# Side-chain replacements in a minibinder against a DUF4258 domain-containing protein

Target, a DUF4258 domain-containing protein from Bacillota: MDTIKIEDIQALCNARKIIWSSHCAQRLIKRNIPKADVKNALLNGEIIEQYPTDYPYPSCLVLGLTLKQLYLHVVGAIGNEALFMITAYYPNRDKWMPDFKTRKEQKQ

Starting minibinder, 65 residues: QEEKIKEELLSEFKKYKEEGDSDIAAVDKLFFNIEMNKSLSKEEQKRYIEILKEVVKENGIEYEF

Modelled complex:
Amino acid sequence: MDTIKIEDIQALCNARKIIWSSHCAQRLIKRNIPKADVKNALLNGEIIEQYPTDYPYPSCLVLGLTLKQLYLHVVGAIGNEALFMITAYYPNRDKWMPDFKTRKEQKQ
Amino acid sequence: QEEKIKEELLSEFKKYKEEGDSDIAAVDKLFFNIEMNKSLSKEEQKRYIEILKEVVKENGIEYEF
Repeated sequence: MDTIKIEDIQALCNARKIIWSSHCAQRLIKRNIPKADVKNALLNGEIIEQYPTDYPYPSCLVLGLTLKQLYLHVVGAIGNEALFMITAYYPNRDKWMPDFKTRKEQKQ
Repeated sequence: QEEKIKEELLSEFKKYKEEGDSDIAAVDKLFFNIEMNKSLSKEEQKRYIEILKEVVKENGIEYEF
């Protein structure tokens, strides 16, 4: 199983090897999240969860900050020397502790 | 044919939820997977996306389209 390193994400971001699917781009617009804020969150962020069994490529959850210093969650996958942007959203307290890094205990 | 696709999408959604994804993340992964599926034509991708929207609505999944 491969785990993703934040340095690999940042290298791909700096190399302009980000792939934005049409759906992801539309979600960012609807959620009022500029691509620049996603890139900033990747460049200043940290990986807080790994999804090594995701298909077709392993993915991870990054916590970072927008340019205006708001917390942002970004899900990306690495494959074929590119960073695929799956989604991004402003996290909320329903599922996360105040640091937005630690999940609250879930009841089924 | 449509029922089979619905069953596959719902099964995959449940797998993501078991791995810890929120409803939003799980649904967005499903959209991503459809768009990344090189076996589907653009018309087939549109059909799968419409079916996915139906699955989300039919199962009470909280997602803003």

The target site combined a polar, basic patch (His23, Arg27, Lys30, Arg31), a hydrophobic strand surface (Phe84, Ile86) and a loop bearing Asp54. From the binder's second helix, Asp28 reached the basic patch, Phe32 and Met36 covered the strand, and Lys29 paired with target Asp54. The binder's C-terminal tail ran past target Arg27 and Lys30.

All structures and binding outcomes here were computed, and none was measured. Below, residues belong to the binder unless marked as the target's.

## 1. p.Tyr16His + p.Phe65Leu

This mutant ranked higher than the start and became the running best. In the tail, Leu65 kept the backbone hydrogen bond to target Lys30 and added one to target Arg27, which Tyr63 now also engaged. Position 16, in the first helix, remained peripheral. A better seated tail may explain the gain, although neither replacement was isolated.

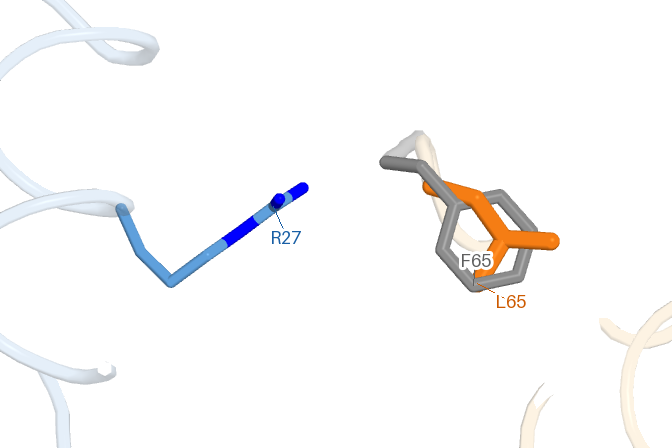
p.Phe65Leu beside target Arg27, with the old side chain gray, the new one orange and target residues blue. In every panel, a dashed line is a polar contact in that particular model; only those that persist from model to model count as bonds in the text.

## 2. p.Asp21Ser + p.Gly60Lys

Predicted binding was stronger, and both replacements were carried forward. Loop residue Asp21 had hydrogen-bonded to and rested against target Tyr51. Ser21 only grazed that ring, while Lys29 now lay against it. Position 60 made no lasting contact before or after, so any contribution from it was probably indirect.

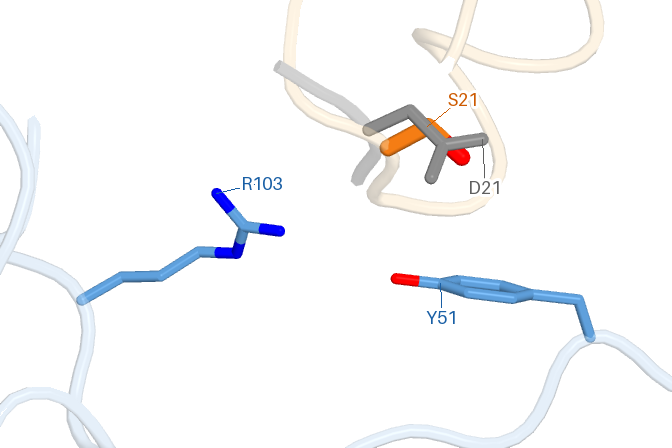
p.Asp21Ser with target Tyr51 and Arg103.

## 3. p.Lys15Leu + p.Lys29Ser + p.Glu35Leu + p.Tyr63Trp

The mutant ranked far worse than the running best and could not be placed reliably on the target. Previously, Lys29 had formed a salt bridge with target Asp54, Glu35 had hydrogen-bonded to the backbone of target Ser22 and His23, and Tyr63 to target His23 and Arg27. Serine lacks the charge and leucine the polar side chain for those roles, so several anchors may have failed together.

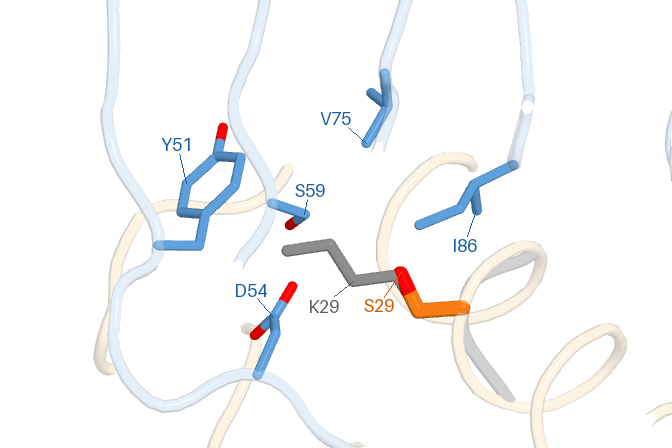
p.Lys29Ser, laid onto the earlier design's pose, with target Tyr51, Asp54, Ser59, Val75 and Ile86.

## 4. p.Lys4Ala + p.Ser39Lys

The ranking was essentially unchanged, and the running best was retained. Neither position, in the first helix and a loop respectively, held a steady contact with either side chain. Leu65 lost its backbone hydrogen bond to target Arg27 at no evident cost.

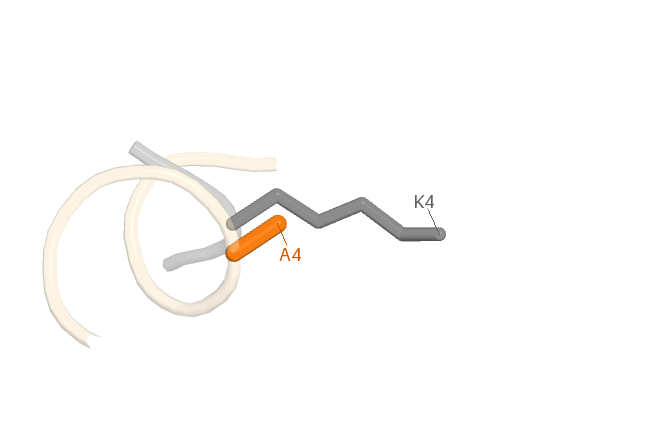
p.Lys4Ala, with no target residue near enough to draw.

## 5. p.Ile24Leu + p.Asp28Ile

This pair ranked far lower, with no dependable binding pose. Ile24 had leaned on target Tyr89, while Asp28 had hydrogen-bonded to target His23 and Thr87 and formed a salt bridge with target Arg31. An isoleucine side chain can make none of those polar bonds, making it a likelier cause than the conservative change at 24.

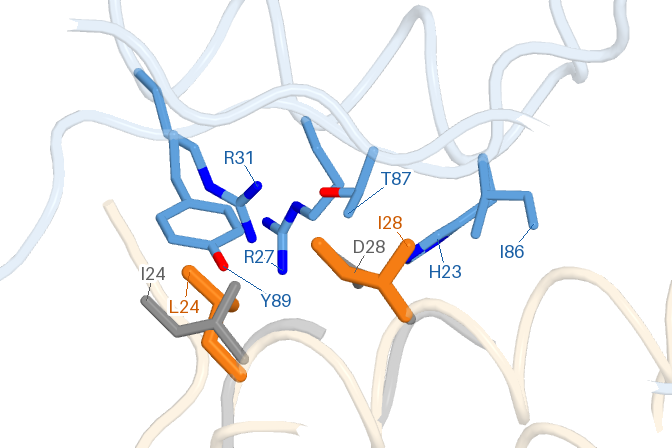
p.Asp28Ile and p.Ile24Leu, laid onto the earlier design's pose, with target His23, Arg27, Arg31, Ile86, Thr87 and Tyr89.

## 6. p.His16Tyr + p.Ser21Asp

With these two starting residues restored, the design was predicted to bind more weakly. Both only brushed the target, but Ser22 lost its hydrogen bond to target Tyr89, and Phe32 its packing against target Ser21. At least one of His16 and Ser21 therefore seemed useful, perhaps by positioning neighbors, and both stayed.

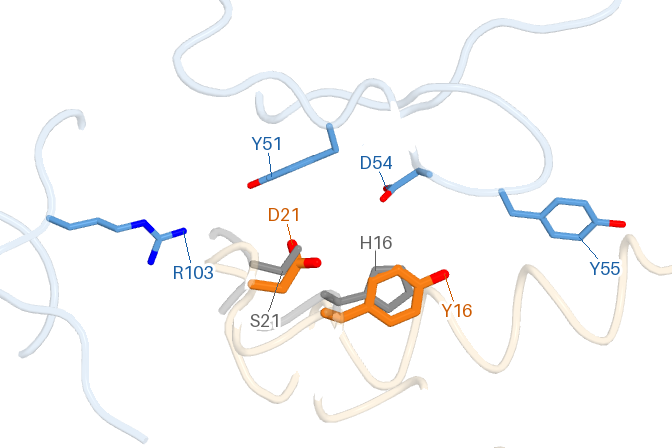
p.Ser21Asp and p.His16Tyr with target Tyr51, Asp54, Tyr55 and Arg103.

## 7. p.Glu3Gln + p.Glu19Asn + p.Ser22Val + p.Glu64Val

The combination ranked better and became the running best. Asn19 kept the hydrogen bond to target Thr53 while removing a negative charge near target Asp54. In the loop, Val22 traded a hydrogen bond to target Tyr89 for packing against target Tyr89 and Lys95. Val64 retained the backbone bond to target Arg27, and position 3 stayed off the interface. Reduced repulsion and new nonpolar contact plausibly outweighed the contacts lost at target Ser21, Ser22 and Lys30.

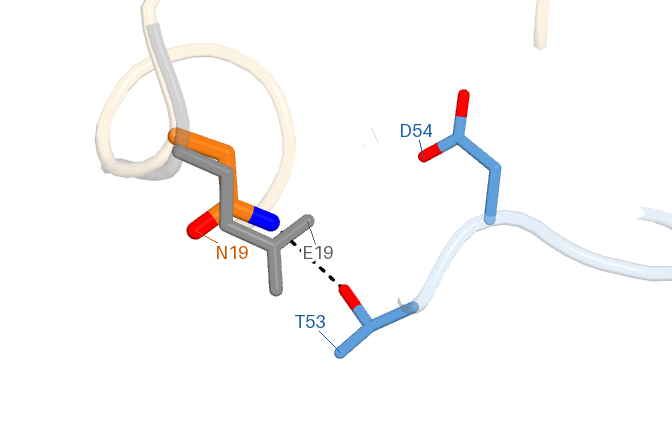
p.Glu19Asn with target Thr53 and Asp54.

## 8. p.Asp28Gly + p.Phe32Arg + p.Asn33His + p.Leu65Ile

This mutant ranked far worse, and its placement was uncertain. Glycine removed the Asp28 carboxylate and tends to destabilize helices. Arginine put a charge where Phe32 had covered target Pro56, Phe84 and Ile86. Either could account for the drop, though effects from positions 33 and 65 could not be excluded.

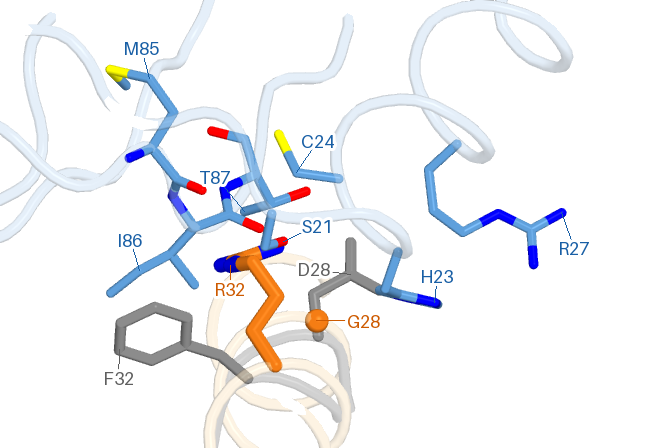
p.Phe32Arg and p.Asp28Gly, laid onto the earlier design's pose, with target Ser21, His23, Cys24, Arg27, Met85, Ile86 and Thr87.

## 9. p.Phe31Asn + p.Tyr63Thr

Predicted binding was weaker than for the running best. Asn31 still lay against target His23 and added a hydrogen bond to it. The shorter Thr63, however, lost tyrosine's bond to that histidine and scarcely reached target Arg27. Contacts of Asn19, Gly20 and Val22 were also lost, suggesting that one or both aromatic rings had helped seat the binder.

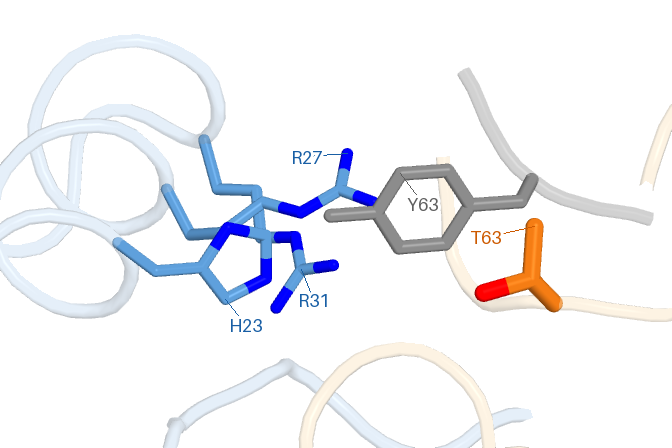
p.Tyr63Thr with target His23, Arg27 and Arg31.

## 10. p.Ala25Glu + p.Asp28Glu

The mutant ranked far lower. Ala25 had sat against target Tyr89, whereas Glu25 paired with target Arg103 but approached the like charge of target Glu49. Glu28 bridged to target Arg27 and Arg31 yet lost the hydrogen bond to target Thr87. The pose shifted, suggesting that the longer side chains fitted poorly despite the new salt bridges.

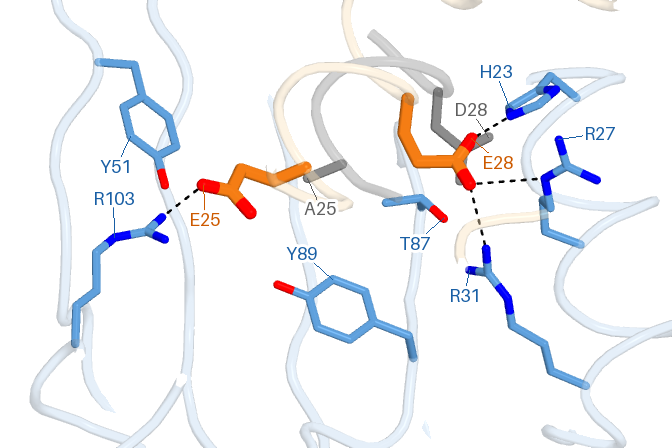
p.Asp28Glu and p.Ala25Glu with target His23, Arg27, Arg31, Tyr51, Thr87, Tyr89 and Arg103.

## 11. p.Lys29Val + p.Leu65Tyr

Much weaker binding was predicted for this pair. Val29 touched target Ile86 but gave up lysine's salt bridge to target Asp54 and its packing against target Tyr51. In the tail, Tyr65 took over the backbone bond to target Arg27 from Val64, and the bond to target Lys30 disappeared. Either site could have been responsible.

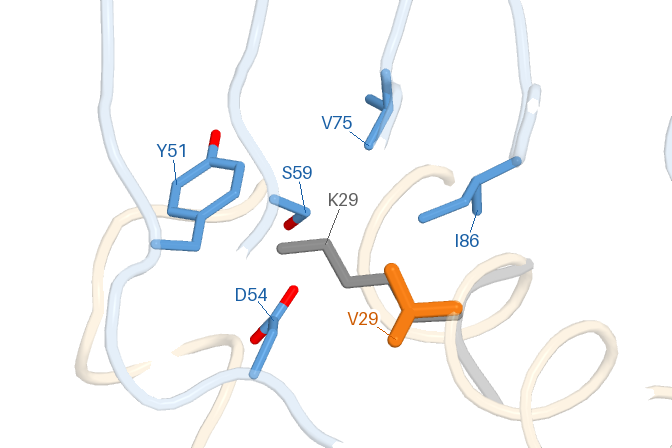
p.Lys29Val with target Tyr51, Asp54, Ser59, Val75 and Ile86.

## 12. p.Gln1Ser + p.Asn33Ala

This mutant was predicted to bind more tightly and became the running best. Asn33 had only skimmed target Tyr55 and Pro56, whereas Ala33 settled against that tyrosine. Position 1 made no steady contact, so the small, helix-favoring alanine was the likelier contributor. The gain came even though Asn19 lost its hydrogen bond to target Thr53.

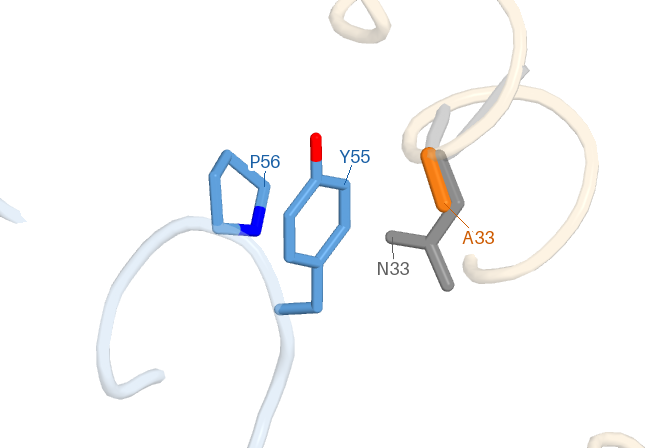
p.Asn33Ala with target Tyr55 and Pro56.

## 13. p.Ser21Phe + p.Leu65Gln

The pair ranked far worse than the running best. Both positions had been marginal contacts; now Phe21 lay against target Lys95, and Gln65 grazed target Asn92. New salt bridges appeared, but Gly20 lost its backbone bond to target Arg103, Val22 its packing with target Tyr89, and Tyr63 its bond to target His23. The replacements may have disturbed both loop and tail.

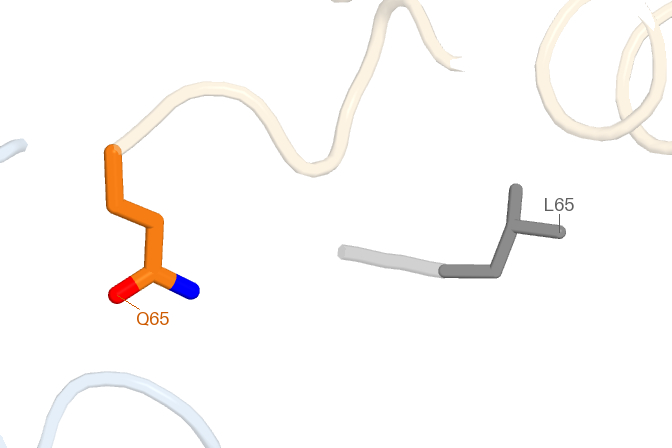
p.Leu65Gln, with the old binder laid onto the new pose and no target residue near enough to draw.

## 14. p.Lys29Arg + p.Leu65Tyr

Predicted binding was much weaker. Arg29 preserved the salt bridge to target Asp54 and reached target Val75 and Ile86, while Tyr65 rested on target Arg27. These local contacts did not explain the drop. Gly20, Val22 and Tyr63 lost the same contacts as in mutant 13, possibly because the bulkier side chains were hard to accommodate.

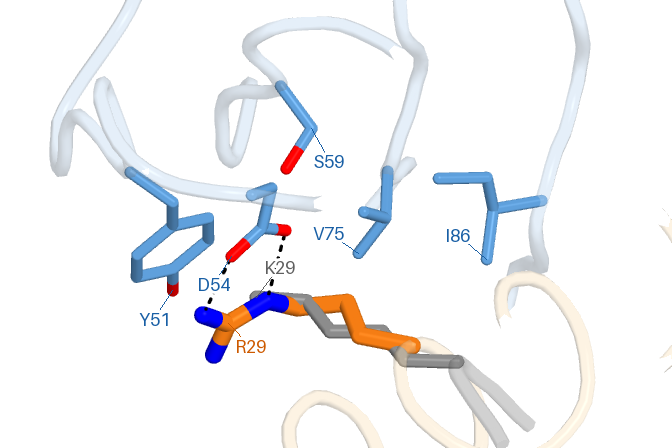
p.Lys29Arg with target Tyr51, Asp54, Ser59, Val75 and Ile86.

## 15. p.Asn19Tyr + p.Leu65Pro

This mutant ranked far lower. In a shifted pose, position 19 left target Tyr51 and Thr53, and position 65 moved from the basic patch to target Tyr89 and Pro91. The Gly20, Val22 and Tyr63 contacts were again lost. Proline's restricted backbone may have redirected the tail, although the larger Tyr19 could also have contributed.

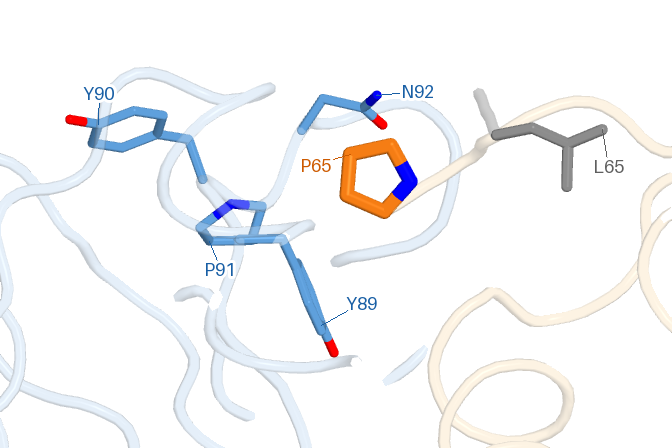
p.Leu65Pro, with the old binder laid onto the new pose, beside target Tyr89, Tyr90, Pro91 and Asn92.

## 16. p.Lys29Tyr + p.Val64Asp

The design was predicted to bind far more weakly. Asp64 added salt bridges to target Arg27 and Arg31. Tyr29 hydrogen-bonded to the backbone of target Tyr57 but offered target Asp54 no countercharge. Ala33 and Met36 lost their packing with target Tyr55 and Pro56, respectively, suggesting that the new ring crowded this target loop.

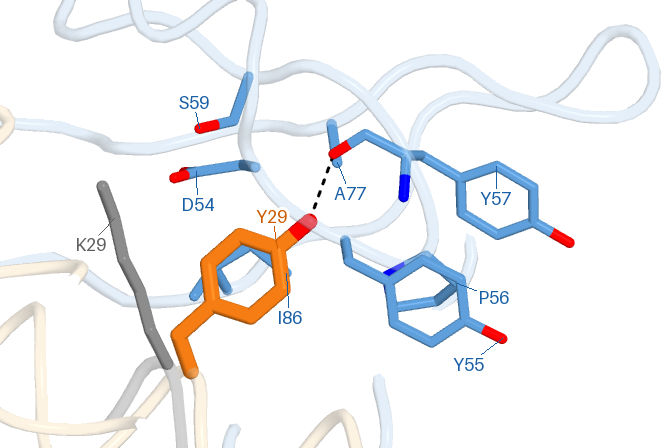
p.Lys29Tyr with target Asp54, Tyr55, Pro56, Tyr57, Ser59, Ala77 and Ile86.

## 17. p.His16Met + p.Ile24Pro + p.Asp28Pro + p.Phe31Trp

The combination ranked far worse. Pro24 and Trp31 kept their predecessors' packing partners, and Met16 made no steady contact. Pro28 touched target His23 and Thr87 without aspartate's hydrogen bonds or salt bridge, and the pose shifted. Two prolines probably also strained the second helix.

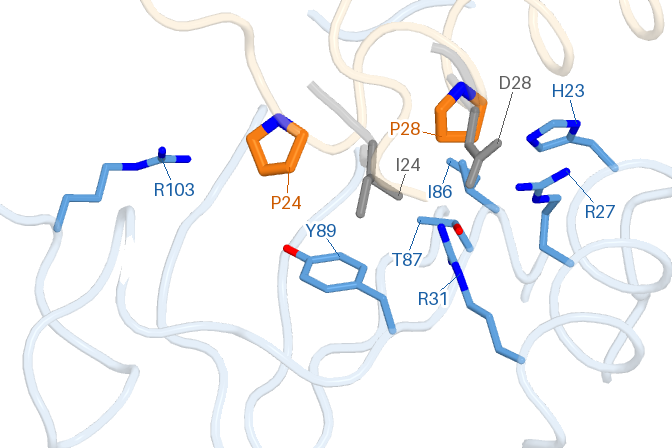
p.Asp28Pro and p.Ile24Pro with target His23, Arg27, Arg31, Ile86, Thr87, Tyr89 and Arg103.

## Final design and target preferences

Mutant 12 was the best overall, ranking far higher than the start, with a confidently predicted interface. It carried p.Gln1Ser + p.Glu3Gln + p.Tyr16His + p.Glu19Asn + p.Asp21Ser + p.Ser22Val + p.Asn33Ala + p.Gly60Lys + p.Glu64Val + p.Phe65Leu.

Final sequence: SEQKIKEELLSEFKKHKENGSVDIAAVDKLFFAIEMNKSLSKEEQKRYIEILKEVVKENKIEYVL

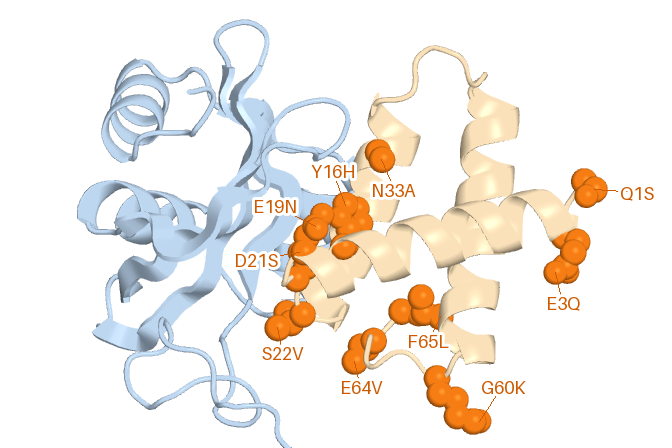
The final complex, with the target pale blue, the binder pale orange and side chains that differ from the start as orange spheres.

The predictions favored preserving the core of the second helix: a short carboxylate at 28 for target His23, Arg31 and Thr87, lysine at 29 for target Tyr51 and Asp54, and hydrophobic residues at 32 and 36 over target Pro56 and Phe84. Around it, they favored nonpolar residues at 22, 24 and 25 against target Tyr89, alanine at 33, and neutral residues at 19 and 21. Phe31, Glu35 and Tyr63 held target His23, while the backbones of Gly20 and Val64 secured the edges.

Because replacements always came in groups, these preferences remain inferences. The predictions disfavored mutants that replaced Asp28, Lys29 or Leu65, put charge at 25 or 32, or introduced proline into the second helix. Extra salt bridges did not compensate when established contacts were lost.